# A two-helix minibinder against a Paenibacillus DUF4367 protein

The binder covers a patch of strands and surrounding loops on a DUF4367 domain-containing protein from Paenibacillus, a surface that mixes hydrophobic and charged side chains. No experiments stand behind this account: structures and binding effects alike are computed predictions.

Target sequence: MLVSPGIKEYSSLQELVAGIGFEVTDIGGIPFEVEDTSYFSIGVETAQIRYSGANNSLTFRISPGTNDNSGNYEEYGDANIIQIGNEQATIKGNQGKYELAIWNSQGFSYSLSLKKGVSEEELLSMIKSVR

Starting binder, 86 residues: DEIEELIEEAERIFFRFIYELQFLLMEYLEDVEKVLEEEEESGEEKKKKLEEAFEEFIRKVTRLIKHFIKKMIKVIIRLIEAIASQ

The two are predicted to dock like this:
């Protein structure tokens, strides 16, 4: 019988990094005032940081490999691919406001999910902050 | 062996689905708490917002379930084929 660890919460970024075994950094350029930050691991493979404010929230995930780790299967009216150096990010949203970004870099899969959409410029700023 | 790997993959798909469902439920409950804590909205405004939050939650859960079922069916078919080829 295989026993997988469940969801685990950490008290800090440093403790999350120690627990998951790869580098994780906080997101920069968040376009709302963050009132709470939480750190999780999902199974033994995905690091998650959630940033919550009064009117929006952001979930950032990192895992080894190339698989979409977002857990977000919503259908969006807009879907675009943007270039980030030599790499590409898929961004999704509606009417110029984006709620999802997915990209791969150096053997890791990344995702950003927002409760309320933000501009492409705001989203790109956040993606570049963790490169 | 291939059968053991497929069983492990099925287990990973199932546990990942459970984890994602927990996060969706947490988000829904947070939405509900924020609506109920609002002091300057009427009961009718709150009711509308609660209905919208529930609809969003159900839509997201439905999409998650469809994704999970599609992945699990593929693994189960491969498992049946691997067993049949023994």
């Amino acid at each position: 019988m295989l026993v997988s660890p469940g969801i685990k919460e950490y008290s800090s970024l440093q403790e999350l990094v120690a627990g998951i075994g790869f580098e994780v950094t906080d997101i920069g350029g968040i376009p709302f005032e963050v009132e709470d930050t939480s750190y999780f691991s999902i199974g033994v493979e995905t690091a998650q940081i959630r940033y919550s404010g009064a009117n929006n929230s952001l979930t950032f995930r990192i895992s080894p490999g190339t698989n979409d780790n977002s857990g977000n299967y919503e259908e969006y009216g807009d879907a675009n691919i943007i270039q980030i150096g030599n790499e590409q990010a898929t961004i999704k949203g509606n009417q110029g406001k984006y709620e999802l970004a997915i990209w791969n870099s150096q053997g890791f899969s990344y995702s950003l999910s927002l409760k309320k959409g933000v501009s492409e410029e705001e989203l790109l700023s956040m993606i570049k902050s963790v490169r | 062996d291939e059968i053991e790997e497929l069983i492990e993959e099925a287990e990973r798909i199932f546990f990942r689905f459970i984890y994602e469902l927990q996060f969706l439920l947490m988000e829904y409950l947070e939405d509900v708490e924020k609506v109920l804590e609002e002091e300057e909205e009427s009961g009718e405004e709150k009711k509308k917002k609660l209905e919208e939050a529930f609809e969003e939650f159900i839509r997201k859960v439905t999409r998650l379930i469809k994704h999970f079922i599609k992945k699990m069916i593929k693994v189960i078919i491969r498992l049946i084929e691997a067993i049949a080829s023994q």

Binder helix 1 runs from the target's N-terminal loop across its strands, passing Ile7, Ile42, Arg61 and Arg50. Helix 2 faces the target's loop residues Tyr73, Glu74, Glu75 and Lys115. All changes are in the binder, and each variant is built on and compared with the reference, the best design so far.

## Helix 1 over the target's strands

The first change is Phe23 to Met, where the helix 1 ring lies against target Ile7, Phe40, Ile42 and Gln48. This variant is a better predicted binder and becomes the reference. Met23 keeps only Ile7, but binder Met26 now reaches target Phe40 and binder Tyr19 reaches target Gly43. A flexible side chain may let its neighbours settle more closely.

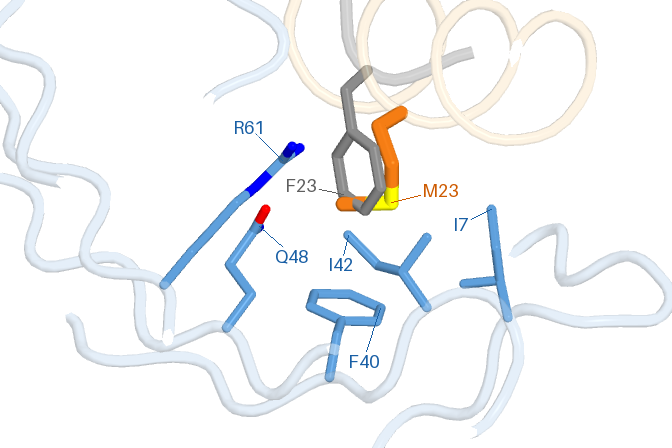
Phe23 to Met near target Ile7, Phe40, Ile42 and Gln48, with the old side chain gray, the new one orange and target residues blue. Each close-up shows one of several predicted models, with close polar atoms joined by dashes; a bond that most other predictions lack is treated as absent in the text.

Next come Glu27 to Trp and, on helix 2, His67 to Leu. The glutamate forms a salt bridge with target Arg50, and the histidine rests on target Tyr73. The pair is predicted to be strongly deleterious. Both partners stay in contact, but the bridge disappears and binder Met26 leaves target Phe40. Tryptophan may be too bulky, or leucine a poor substitute for histidine's ring.

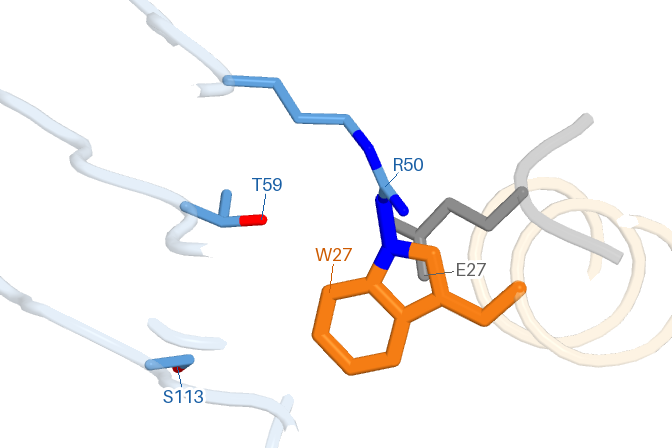
Glu27 to Trp beside target Arg50, Thr59 and Ser113.

Glu20 to Asp and Glu27 to Asp shorten the acids paired with target Arg61 and Arg50, respectively. The result is a poorer predicted binder. Both salt bridges survive, but Asp27 no longer lies along Arg50, and binder Arg16 loses its hydrogen bond to the target's Asn69 backbone. Reach may matter as well as charge.

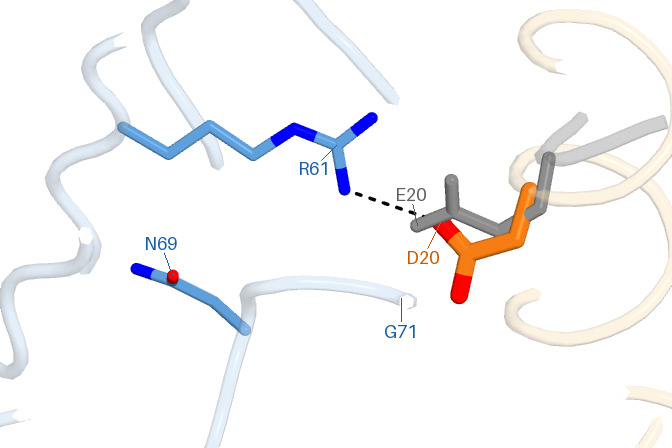
Glu20 to Asp with target Arg61, Asn69 and Gly71.

Tyr19 to Met replaces a ring touching target Gly6, Ile7, Ile42 and Gly43, while Glu20 to Ile removes the partner of target Arg61. Together they give a much poorer predicted binder. Met19 contacts target Pro5, Ile42 and Gly43, Ile20 meets target Gly71, and binder Arg16 loses hydrogen bonds. Leaving Arg61 without a polar partner is a plausible cost, though either change could be responsible.

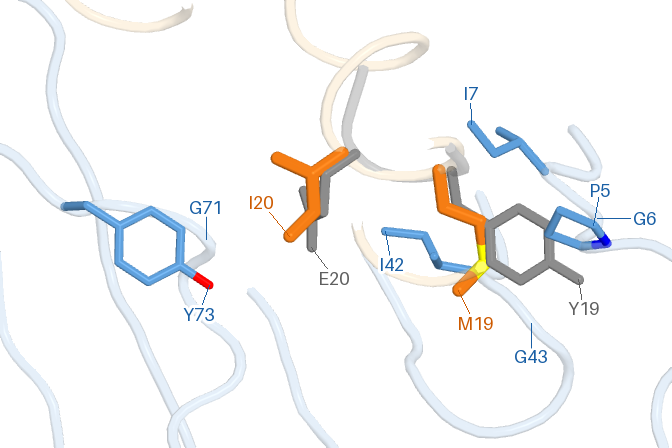
Tyr19 to Met and Glu20 to Ile among target Pro5, Gly6, Ile7, Ile42, Gly43 and Gly71.

## Helix 2 and the target's loops

On helix 2, Glu56 to Gln and Arg59 to His alter the residues that bridge to target Lys115 and Glu74, respectively. The combination is predicted to be neutral. Gln56 has no steady contact, whereas His59 touches and hydrogen-bonds to Glu74. Water competes for surface charges, which may make these bridges dispensable.

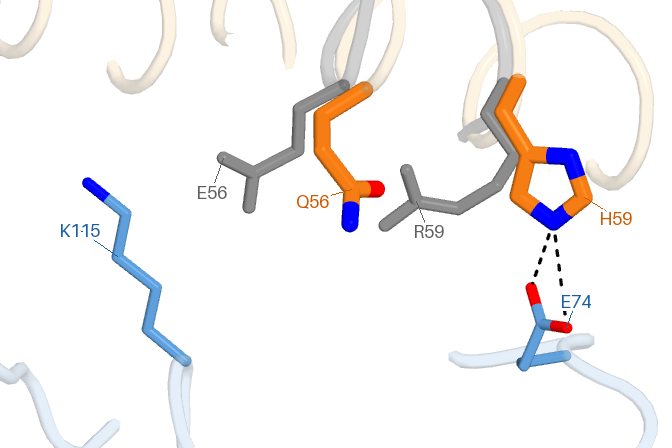
Arg59 to His and Glu56 to Gln facing target Glu74 and Lys115.

Glu56 to Gln is then paired with Arg63 to Ile, whose arginine lies on target Tyr73 and bridges to target Glu75. The predicted effect is neutral. Gln56 only grazes target Lys115, and Ile63 sits against target Tyr73 and Glu74. Nonpolar contact seems an adequate replacement for the charge pair.

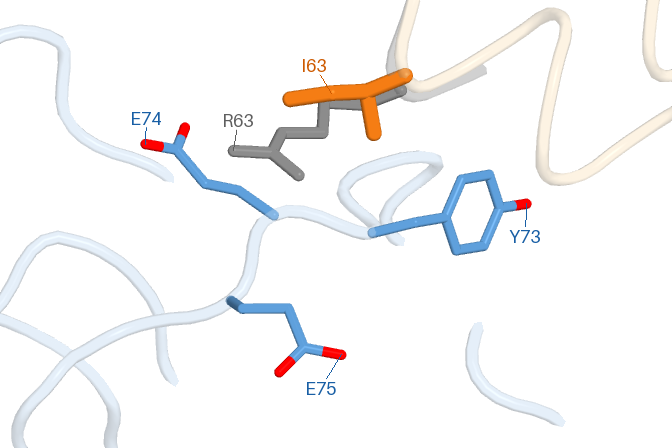
Arg63 to Ile beside target Tyr73, Glu74 and Glu75.

## Charged contacts across both helices

Arg16 to Phe comes with Ile58 to Val. On helix 1, Arg16 bridges to target Glu45 and hydrogen-bonds to target Thr46 and the Asn69 backbone, despite the like charge of target Arg61 nearby; Ile58 has no steady target contact. This variant is a poorer predicted binder. Phe16 merely brushes target Gly71 and Tyr73, and Val58 stays clear. The ring cannot replace those polar bonds, although trimming position 58 could also loosen the binder itself.

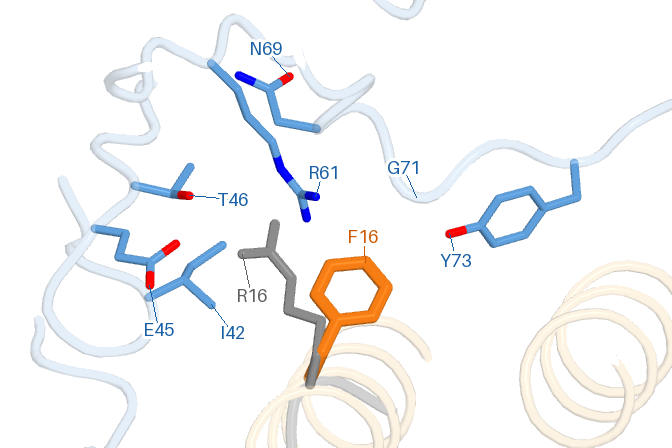
Arg16 to Phe near target Glu45, Thr46, Arg61, Asn69, Gly71 and Tyr73.

Arg59 to Lys and His67 to Ile change the residues resting on target Glu74 and Tyr73, respectively. They are predicted to be deleterious. Lys59 keeps the salt bridge but loses the packing, and Ile67 still touches Tyr73. Since leucine at 67 also belongs to a poorer predicted binder, histidine may suit the tyrosine better, but neither substitution is tested alone.

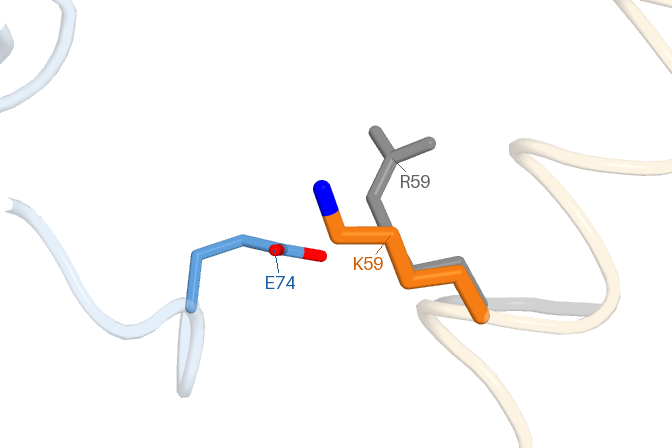
Arg59 to Lys opposite target Glu74.

Glu27 to Val removes a salt bridge to target Arg50, and Ala53 to Glu alters a helix 2 residue with no steady target contact. The pair is predicted to be beneficial and is carried forward in the new reference. Val27 packs against Arg50, while Glu53 bridges to target Lys115, which binder Asp31 now also leans on. Compact packing, the added charge pair or both could explain the gain.

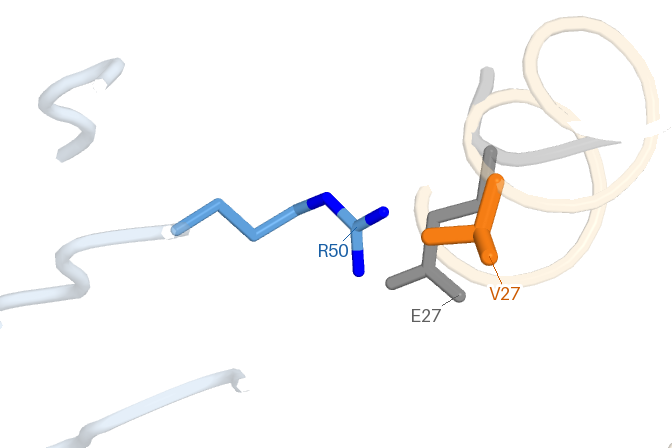
Glu27 to Val against target Arg50.

Glu20 to Asn is combined with Lys60 to Tyr. The glutamate pairs with target Arg61 and touches target Gly71; the helix 2 lysine has no steady partner. This gives a poorer predicted binder. Asn20 hydrogen-bonds to Arg61, Tyr60 lies on target Asn72 and Glu74, and binder Arg16 loses its hydrogen bonds. The contacts do not single out a cause.

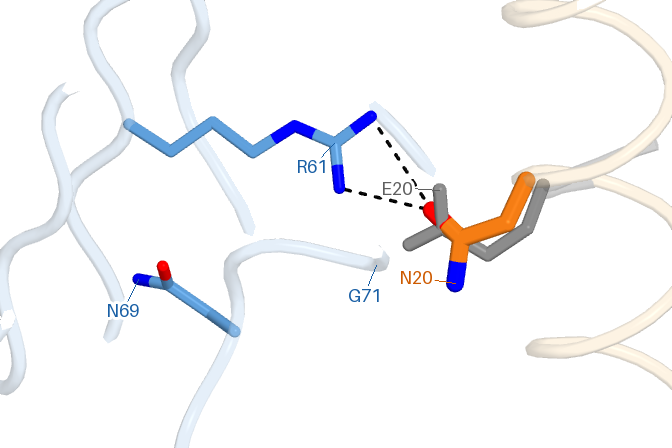
Glu20 to Asn with target Arg61, Asn69 and Gly71.

## From the target's N-terminal loop to Gly53

Tyr19 to Thr and Gln22 to His sit a turn apart. The tyrosine covers target Ser4, Gly6, Ile42 and Gly43, while the glutamine skims target Ser4 and Ile7. The variant is predicted to be neutral. Thr19 contacts Gly6 and Ile7, and His22 settles on Ile7, perhaps compensating for the missing tyrosine.

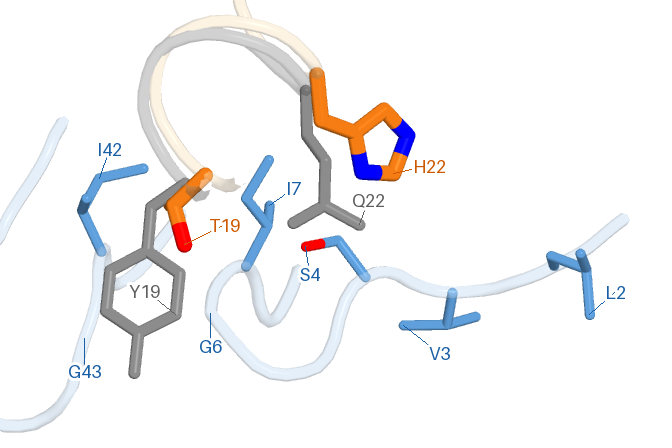
Tyr19 to Thr and Gln22 to His near target Ser4, Gly6, Ile7, Ile42 and Gly43.

Glu20 to Asp returns, now with Glu30 to Val; the original acids bridge to target Arg61 and Arg50, respectively. The changes are predicted to be deleterious. Asp20 holds its bridge but leaves target Gly71, and Val30 loses steady contact as binder Asp31 picks up Arg50. Aspartate's shorter reach or the loss of Glu30 could account for this.

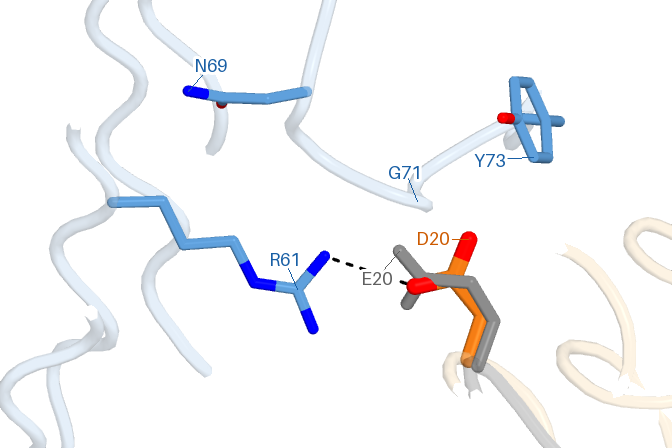
Glu20 to Asp beside target Arg61, Asn69, Gly71 and Tyr73.

Lys34 to Arg changes a hydrogen-bond donor to the target's Gly53 backbone, and Phe68 to Val removes a helix 2 ring from target Tyr73. The predicted outcome is neutral. Arg34 keeps the bond, packs against Gly53 and bridges to target Glu35, while Val68 falls out of contact. Gain and loss may cancel, or both may be minor.

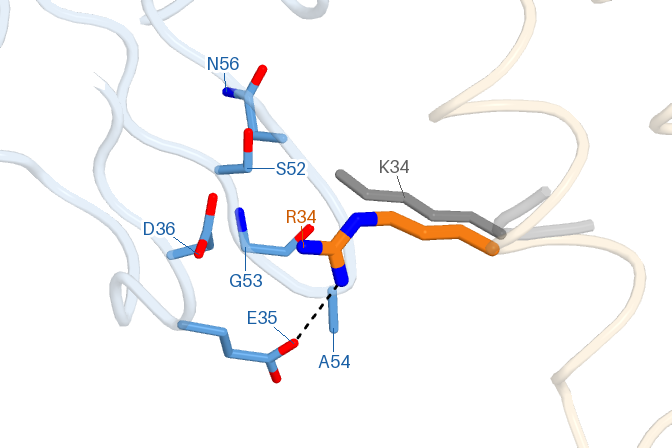
Lys34 to Arg near target Glu35, Ser52, Gly53 and Asn56.

Gln22 to Arg lengthens the residue skimming target Ser4 and Ile7, and Glu56 to Leu removes a bridge to target Lys115. These too are predicted to be neutral. Arg22 lies on Ile7 and Leu56 on Lys115. With binder Asp31 and Glu53 also serving that lysine, the charge at 56 is probably redundant.

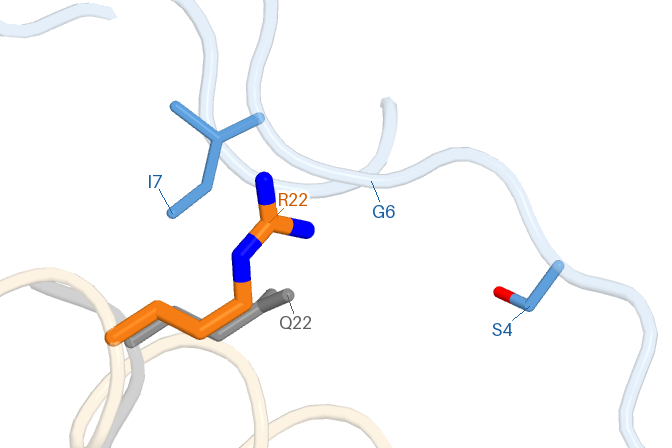
Gln22 to Arg by target Ser4, Gly6 and Ile7.

## Around the target's Tyr73 loop

Arg63 to Ala, alone, strips back the side chain that touches target Tyr73 and bridges to target Glu75. It is predicted to be neutral. Ala63 still contacts Tyr73, suggesting that the bridge adds little.

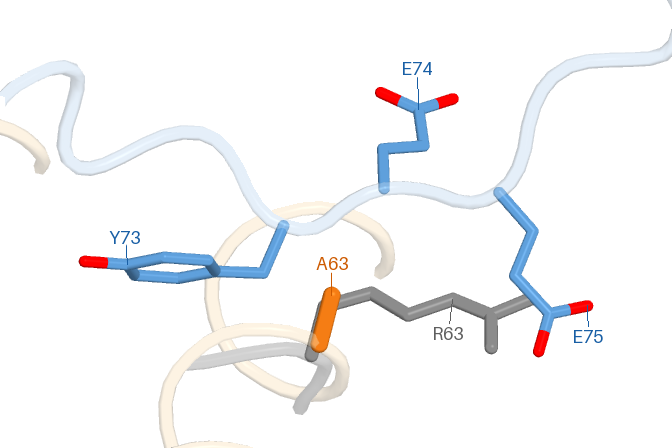
Arg63 to Ala facing target Tyr73, Glu74 and Glu75.

Arg63 to Ala is repeated with Glu20 to Asn, removing the charged partners of target Glu75 and Arg61. The combination is predicted to be neutral. Ala63 hardly reaches the loop, Asn20 hydrogen-bonds to Arg61 and touches target Gly71, and binder Lys60 bridges to target Glu74. Binder Arg16 again loses its hydrogen bonds, so that loss need not be costly. The earlier Asn20 result may instead reflect Tyr60 or the missing Gly71 contact.

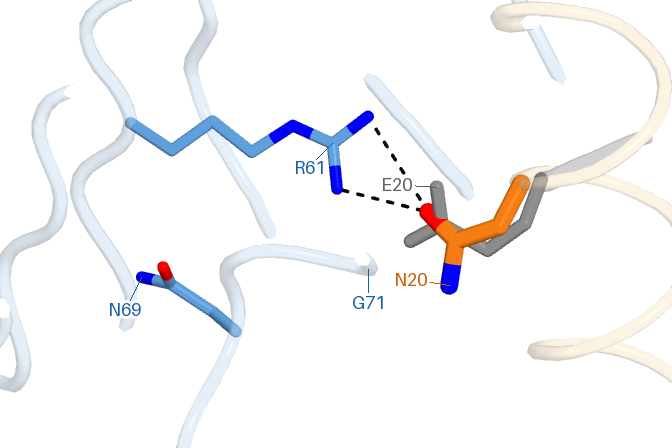
Glu20 to Asn near target Arg61, Asn69 and Gly71.

Phe15 to Met replaces a helix 1 ring on target Leu2 and Ser4, alongside Arg63 to Ile at the contact with target Tyr73 and Glu75. The predicted effect is neutral. Met15 makes no steady contact, and Ile63 rests on target Tyr73 and Glu74. Both positions appear peripheral.

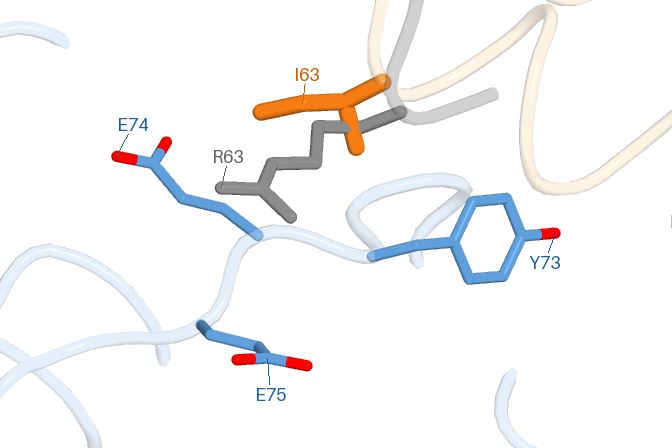
Arg63 to Ile against target Tyr73, Glu74 and Glu75.

## What this surface wants from a binder

The best design overall carries Phe23 to Met, Glu27 to Val and Ala53 to Glu. It is a better predicted binder than the start, with a confidently modelled interface.

Final binder: DEIEELIEEAERIFFRFIYELQMLLMVYLEDVEKVLEEEEESGEEKKKKLEEEFEEFIRKVTRLIKHFIKKMIKVIIRLIEAIASQ

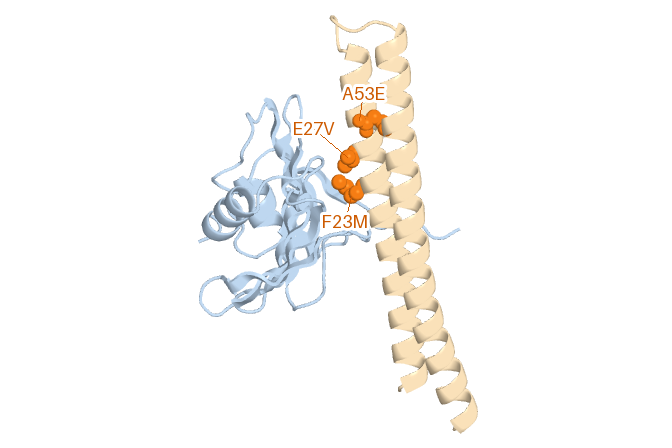
The final complex, with the target pale blue, the binder pale orange and side chains that differ from the start as orange spheres.

The predictions favor a flexible hydrophobic residue at binder position 23, over target Ile7, with Met26 on target Phe40; methionine at 23 is the only gain isolated to one change. They also favor compact Val27 against target Arg50 together with acidic Glu53 near target Lys115.

On the evidence of paired changes, they support keeping binder Arg16 by target Glu45, Glu30 on target Arg50 and His67 on target Tyr73. Binder position 20 appears to need a polar partner for target Arg61, with glutamate the safest choice. Positions 15, 22, 56 and 63 look permissive.

Avoid tryptophan at 27, aspartate at 20 or 27, hydrophobic replacements at 16, 20 or 30, and aliphatic residues at 67. Treat Met19, Val58, Lys59 and Tyr60 cautiously too. Each appears only in poorer predicted binders, though always alongside another change.